Side-chain swaps in a nanobody directed at a C-C motif chemokine

The target was a C-C motif chemokine from cartilaginous fishes (Chondrichthyes).

Target sequence: MSALRKLVVTLLFSMLMLNMLDDSAFALDCCLRYSNKRLPFRLISGYVQQQSNEICDIDAIVFYTVGDQAICANPDSRWVKVALKLMSKKLEEMSLD

Starting nanobody, numbered sequentially rather than by an antibody scheme: EVQLVESGGGLVQPGGSLRLSCAASGVTYDDNMMGWFRQAPGKGREFVATHLEIGGRDRTNYADSVKGRFTISRDNAGNSVYLQMNSLRAEDTAVYYCLFAYASYEYGYLFASYWGQGTQVTVSS

Computed backbone of the complex, before any changes:
Amino acid sequence: MSALRKLVVTLLFSMLMLNMLDDSAFALDCCLRYSNKRLPFRLISGYVQQQSNEICDIDAIVFYTVGDQAICANPDSRWVKVALKLMSKKLEEMSLD
Amino acid sequence: EVQLVESGGGLVQPGGSLRLSCAASGVTYDDNMMGWFRQAPGKGREFVATHLEIGGRDRTNYADSVKGRFTISRDNAGNSVYLQMNSLRAEDTAVYYCLFAYASYEYGYLFASYWGQGTQVTVSS
């Protein structure tokens, strides 16, 4: 079964995945406001940075917890800056292992 | 499992009006956002208007290009959203998509978004 058939299947899968991101799986998972909660560093499993857009019009750090919840945090707050510094160190240590 | 049914699109002359409707079924939480995006030929999907119901309050937001001409509203049950489009222009020609997303007041984010299949609006002289 030829490389052309594999290429066509790969291209169709990629187009399907892009359509799902655009039409049904488009992520509106974004921060509308900052949570009042502070997270203990141990509970943070990861993060992404959100830039302001027309739907979610604030800049935010989205922290993900080990319990699969997302917490919206102010990038300018001290606890967030400390948490990001600690996450950077933790990720560096994991990649050296 | 939210399902969205859109209606109200059509052909209209510049300066005319149309009213879009979107009915949501399967809604299980009061805190949610409904709204409208549009996609013109050869362009990406563009924000038009949203109505956010969160924490017992509501908030609307509009793209600058439609402020003063378009009005978003919701029925009392909160499961239908409407877009009143006045003073229509050729540049408003697009497929209009209904949006629904759940909102978390406690954690500050939107999640679990759903889209309608779209309704065509054509503004032509």

All structures and changes in binding described here were computed, and none was measured.

The first mutant carried Y105->Q in CDR3, and its predicted binding was on par with that of the starting design, which remained the baseline. Y105 had lain against target R33 and hydrogen-bonded to it through the backbone, whereas glutamine only grazed that residue. The contact thus seemed dispensable in this setting.

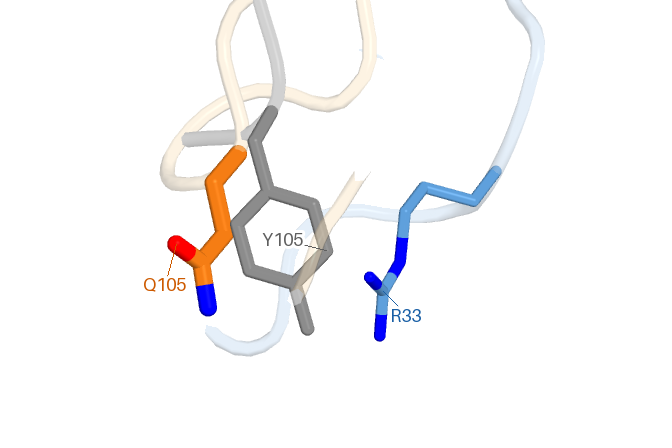
Y105->Q beside target R33, with the old side chain in gray, the new one in orange and target residues in blue. The close-ups each come from a single predicted structure, whose polar contacts are dashed; the text goes by what most predictions agree on, which may be fewer bonds.

Predicted affinity following L110->Y, also in CDR3, was lower, and the swap was not kept. L110 had packed against target L32 and shared a backbone hydrogen bond with target C30. The mutant could not be placed reliably on the target, perhaps because a large, polar-tipped ring fitted poorly in the leucine's space.

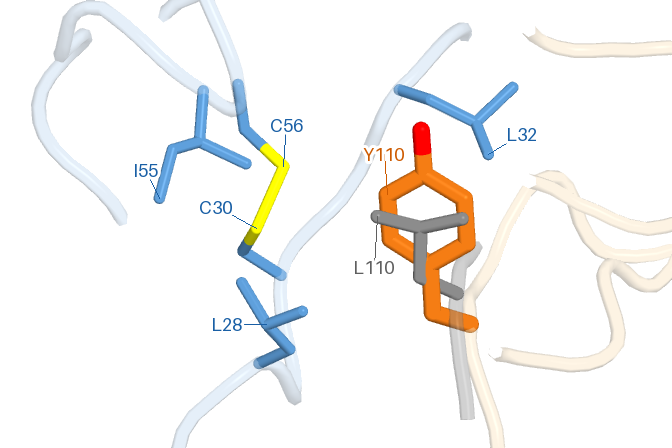
L110->Y with target L28, C30, L32, I55 and C56.

With Y105->L, G108->V and Y109->L together in CDR3, the model suggested weaker binding, and the baseline stood. Besides the contact of Y105 with target R33, the swaps put at risk the backbone bonds from G108 to target L32 and R33 and the packing of Y109 on target A70. No dependable complex emerged, and no single swap could be blamed.

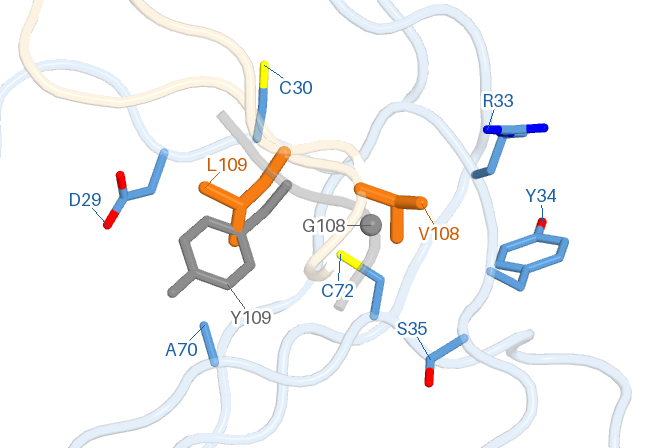
G108->V and Y109->L with target D29, C30, R33, Y34, S35, A70 and C72.

Swapping in G108->F, L110->E and S113->I, all in CDR3, gave a weaker predicted binder, which was set aside. G108 and L110 had paired with the target backbone, while S113 only brushed target F26 and L28. The mutant's position was uncertain. A carboxylate beside the hydrophobic target L32 was one possible cost, but it was not tested alone.

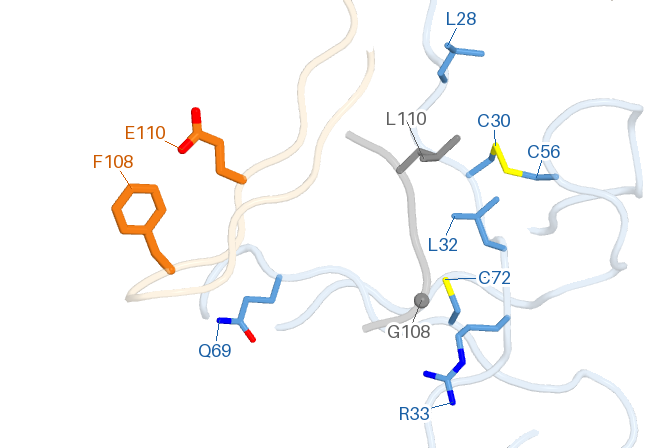
L110->E and G108->F laid onto the earlier design's pose, with target L28, C30, L32, R33, C56, Q69 and C72.

Predicted binding after G108->W alone was far better than that of the baseline, and this mutant replaced it. Tryptophan kept the backbone bond to target L32, gave up the one to R33, and packed against both residues. Elsewhere in CDR3, new hydrogen bonds joined Y109 to target Y64, A112 to target D29 and S113 to the backbone of target L28, while Y105 released target R33 and E106 lost its bond to target S35. The gain probably reflected both the surface buried by the indole and a reseating of the loop.

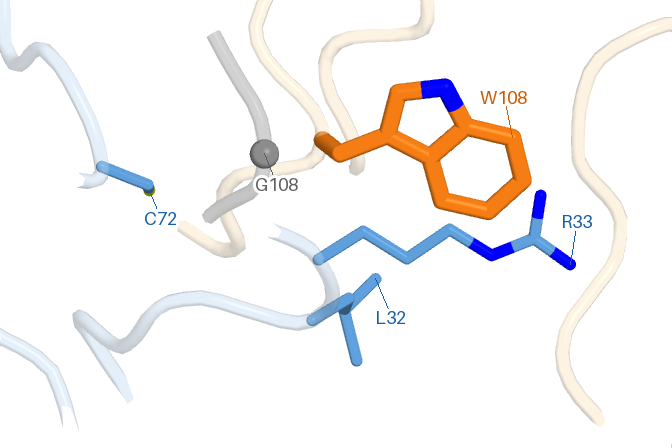
G108->W with target L32, R33 and C72.

Computed affinity following A101->S and Y109->I in CDR3 was about unchanged, and neither was retained. A101 had scarcely reached target L28, and serine made no lasting contact. Y109 had covered target D29, C30, C31, V62, A70 and C72 and bonded to Y64; isoleucine kept only D29 and the cysteines. L99 and S113 also lost contact with target L28, and A112 its bond to target D29. The contacts did not explain why these losses cost so little.

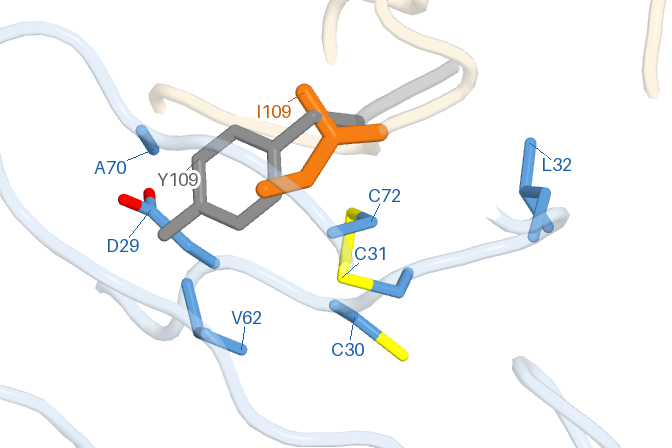
Y109->I with target D29, C30, C31, L32, V62, A70 and C72.

With R59->L in CDR2 and L110->A in CDR3, the nanobody was expected to bind far more weakly, and the pair was dropped. R59 had only skimmed target L32, but L110 had packed on target L32 and C56. No trustworthy pose was obtained. Alanine may have left a hydrophobic gap, although the loss of the arginine could also have contributed.

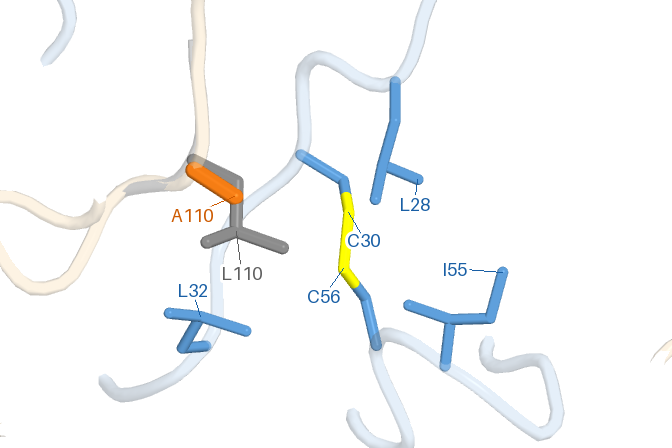
L110->A with target L28, C30, L32, I55 and C56.

Introducing Y107->W and W108->Q into CDR3 produced a far weaker predicted binder, leaving the baseline in place. W107 still lay on target Q69 and I71 and reached K37, but lacked the tyrosine's hydrogen bond to Q69. Q108 kept the backbone bond to target L32 and the packing on R33, yet no longer covered the L32 side chain. S113 also lost its bond to target L28. Poorer burial of that exposed target L32 was a plausible cause, though the swaps were not separated.

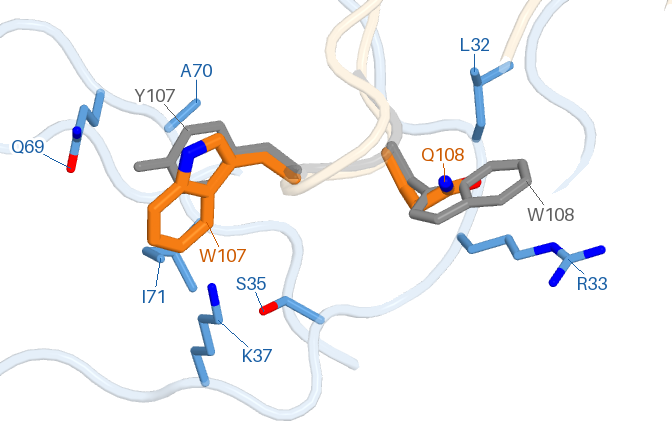
Y107->W and W108->Q with target L32, R33, S35, K37, Q69, A70 and I71.

Modelled binding after L110->V was worse than that of the baseline, which was retained. Valine preserved the backbone bond to target C30 and the contact with L32, but touched L28 in place of C56, and Y107 lost its hydrogen bond to target Q69. With W108 present, the shorter side chain apparently seated the loop less well.

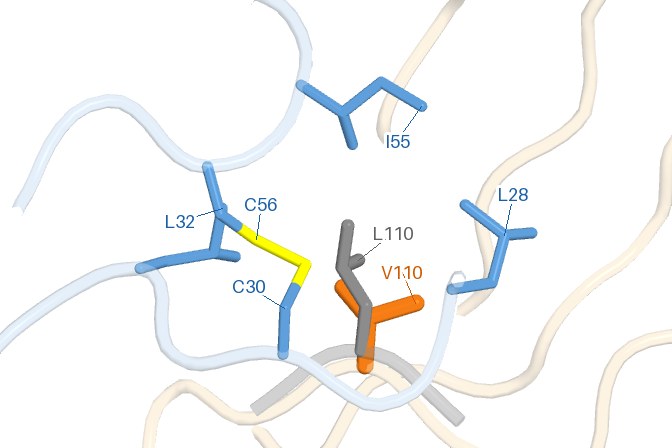
L110->V with target L28, C30, L32, I55 and C56.

Predicted affinity following M33->L in CDR1 and Y109->F in CDR3 was higher, and both were carried forward. L33 made less contact with target I55 than methionine had. F109 covered the same six target residues as tyrosine, without the bond to Y64, and framework W115 came away from target F26. A purely nonpolar ring may have suited this largely hydrophobic patch, but the contacts showed only losses and neither swap could be credited alone.

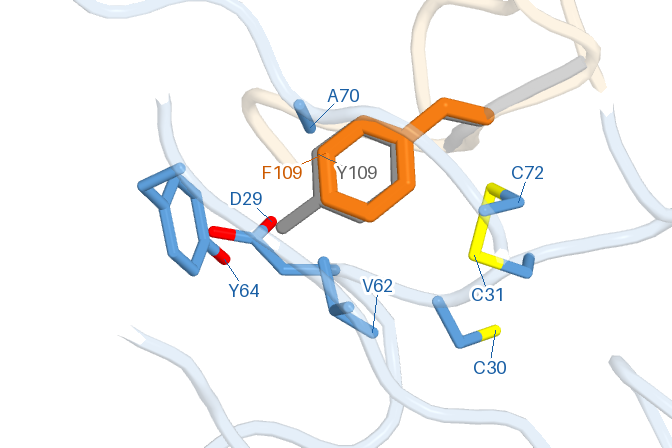
Y109->F, with the old binder laid onto the new pose, among target D29, C30, C31, V62, Y64, A70 and C72.

With G55->D in CDR2, the prediction pointed to weaker binding, and glycine was kept. Neither residue held a steady contact with the target, so the interface offered no explanation. An effect on the loop's shape was possible, since glycine permits backbone angles that other residues disfavor.

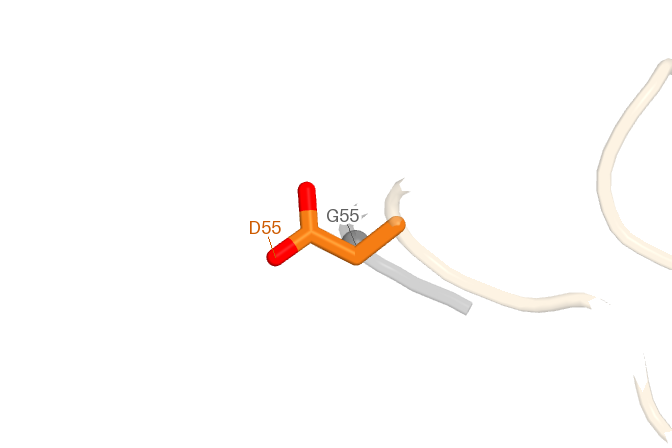
G55->D, with no target residue near enough to be drawn.

Swapping in A103->V, W108->G and L110->V, all in CDR3, gave a stronger predicted binder, which became the baseline. The pose shifted. V103 packed on target L32, which alanine had not steadily reached; G108 regained backbone bonds to both target L32 and R33; and V110 kept its bond to target C30 while packing on L28 instead of C30, L32 and C56. In addition, L33 met target L32, I54 met target R33, and R59 bonded to the backbone of target L32. L99 and S113 stopped packing on target L28, and Y107 lost its bond to target Q69. Other residues thus appeared to take over the tryptophan's role. L110->V had been unfavorable alone, so its effect seemed to depend on its neighbors.

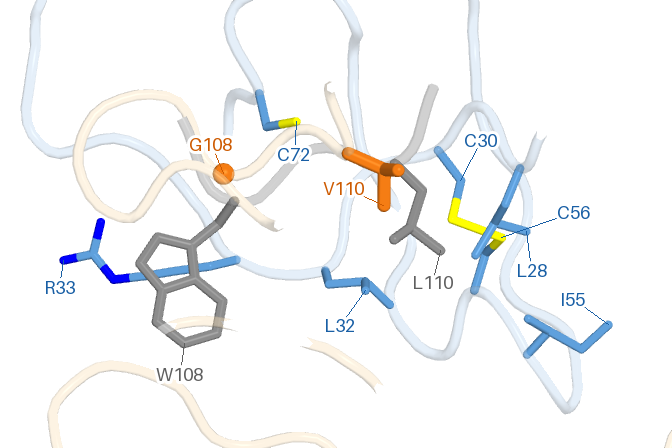
W108->G and L110->V with target L28, C30, L32, R33, I55, C56 and C72.

Computed binding after Y105->G, Y107->D and V110->I in CDR3 was far worse than that of the baseline, and none was adopted. Y105 had packed on and bonded to target R33, Y107 had spanned target K37, Q69 and I71 with a backbone bond to C72, and V110 had rested on target L28. The model found no convincing arrangement for the mutant. Removing two rings at once probably sacrificed much buried surface, although the isoleucine's share was unknown.

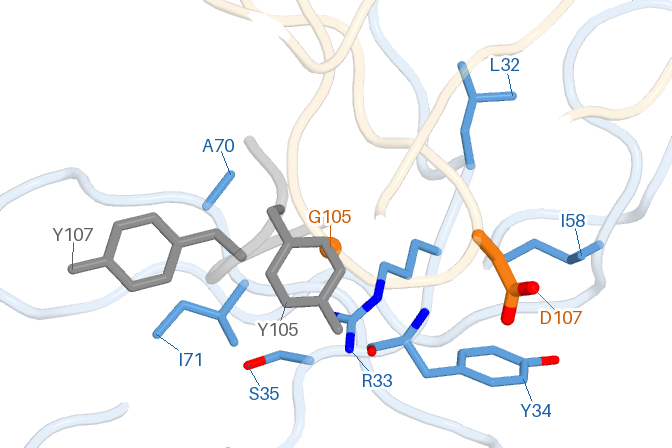
Y107->D and Y105->G laid onto the earlier design's pose, with target L32, R33, Y34, S35, I58, A70 and I71.

Predicted affinity following F109->I in CDR3 was essentially unchanged, and phenylalanine stayed. Isoleucine kept target D29, A70 and C72 but not C30, C31 or V62. V110 moved from target L28 to C30, R59 stopped packing on target D57, and W115 lost its bond to target F26. As with the earlier isoleucine here, the patch seemed to accept a hydrophobic side chain without a ring.

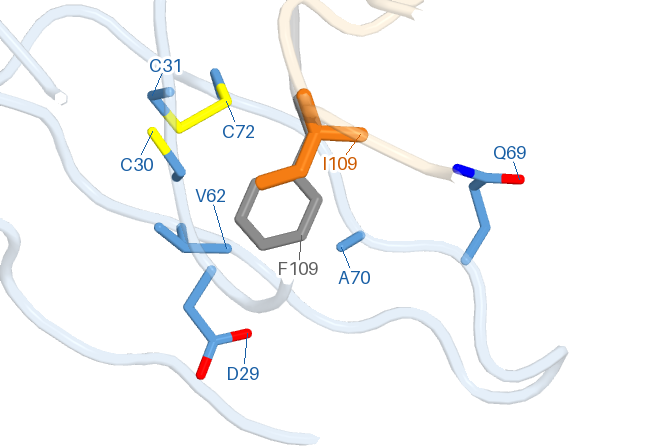
F109->I with target D29, C30, C31, V62, Q69, A70 and C72.

With I54->M in CDR2 and Y105->R and S113->G in CDR3, binding was expected to be far weaker, and the baseline held. M54 and R105 both failed to keep the packing on target R33, although R105 retained a backbone bond to it. G113 bonded to the backbone of target F26, where serine had bonded to L28. L33 and R59 released target L32, and F47 released target I55. New contacts from L99, Y107 and V110 to target F26, K37 and C30, respectively, evidently did not compensate. Uncovering target R33 and placing a like charge near it may both have hurt.

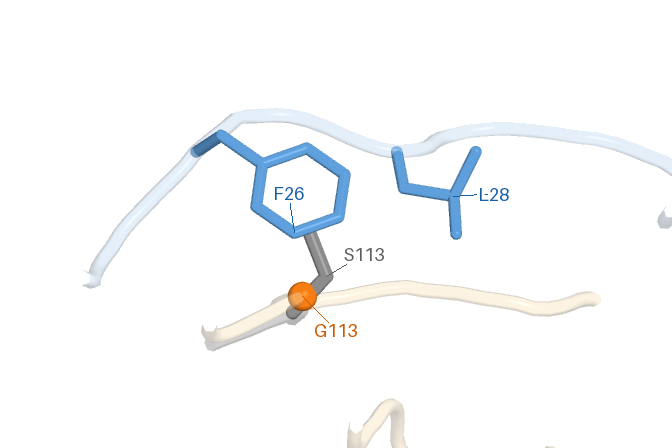
S113->G, with the old binder laid onto the new pose, beside target F26 and L28.

Introducing I54->G alone in CDR2 gave a far weaker predicted binder and was not pursued. Isoleucine had packed against target R33, and without it the complex could not be modelled with confidence. The branched side chain probably shielded the aliphatic stem of that arginine, and may also have steadied CDR2.

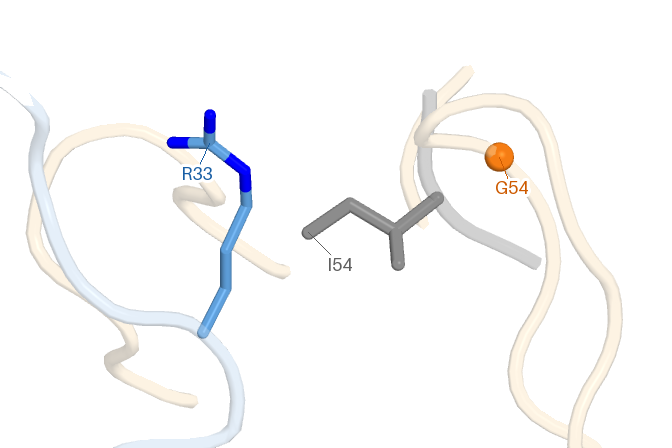
I54->G laid onto the earlier design's pose, beside target R33.

Predicted binding after Y107->F and G108->M in CDR3 was worse than that of the baseline, and both were discarded. F107 kept target Q69 and I71 but lost K37 and the backbone bond to C72. M108 packed on target L32 and R33 while losing the backbone bond to R33. The pose shifted, V110 gained target C30 and C56, and L33, I54 and R59 lost their contacts with target L32 and R33. Bulk at 108, helpful earlier, may here have displaced the residues that had taken over its role, though Y107->F was not tested separately.

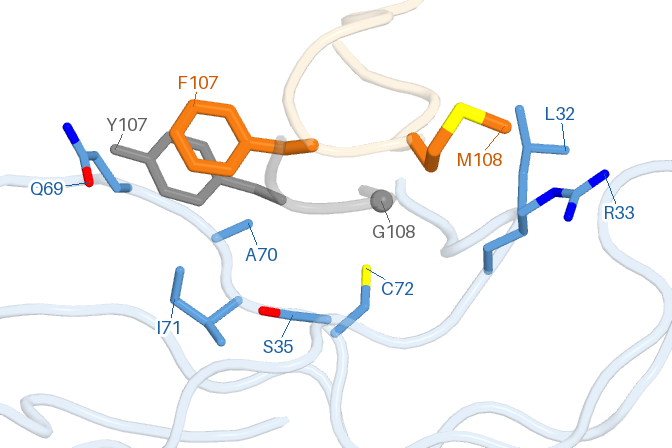
Y107->F and G108->M with target L32, R33, S35, Q69, A70, I71 and C72.

The best design overall carried M33->L, A103->V, Y109->F and L110->V, with position 108 back at glycine. It was predicted to bind far better than the starting nanobody, through a confidently modelled interface.

Final sequence: EVQLVESGGGLVQPGGSLRLSCAASGVTYDDNLMGWFRQAPGKGREFVATHLEIGGRDRTNYADSVKGRFTISRDNAGNSVYLQMNSLRAEDTAVYYCLFAYVSYEYGFVFASYWGQGTQVTVSS

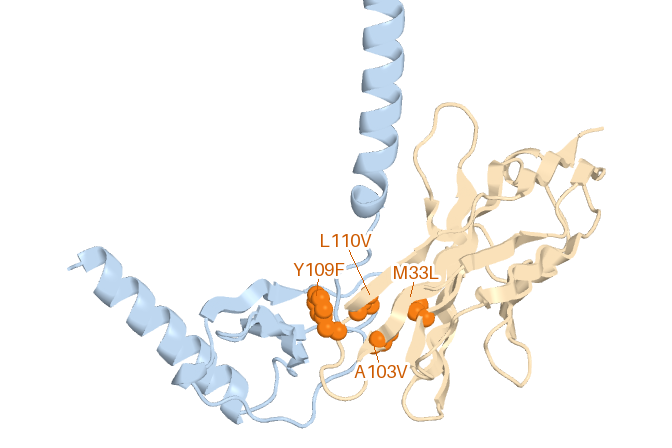
The final complex, with the target in pale blue, the nanobody in pale orange and side chains that differ from the start as orange spheres.

Overall, the predictions favored a CDR3 running along the target's F26 to K37 stretch, with backbone hydrogen bonds from positions 105 to 110 to target C30, L32, R33, S35 and C72. They favored nonpolar cover for target L32 and R33, supplied either by W108 or, in the best design, by L33, L52, I54 and V103 with glycine at 108. Position 109 suited phenylalanine or isoleucine against the target's cysteines and A70, and position 110 suited leucine or valine, depending on its neighbors. The favored design also kept Y107 across target K37, Q69 and I71, salt bridges from E106 to target K37 and from R59 to target D57, and framework rings F37, F47 and W115 against target I55 and F26. The predictions argued against glycine at 54, aspartate at 55 and tyrosine at 110. Less certainly, because these came with other swaps, they disfavored alanine or glutamate at 110, glutamine at 108, arginine at 105, replacing Y107, and adding bulk at 108 once other residues covered target L32 and R33.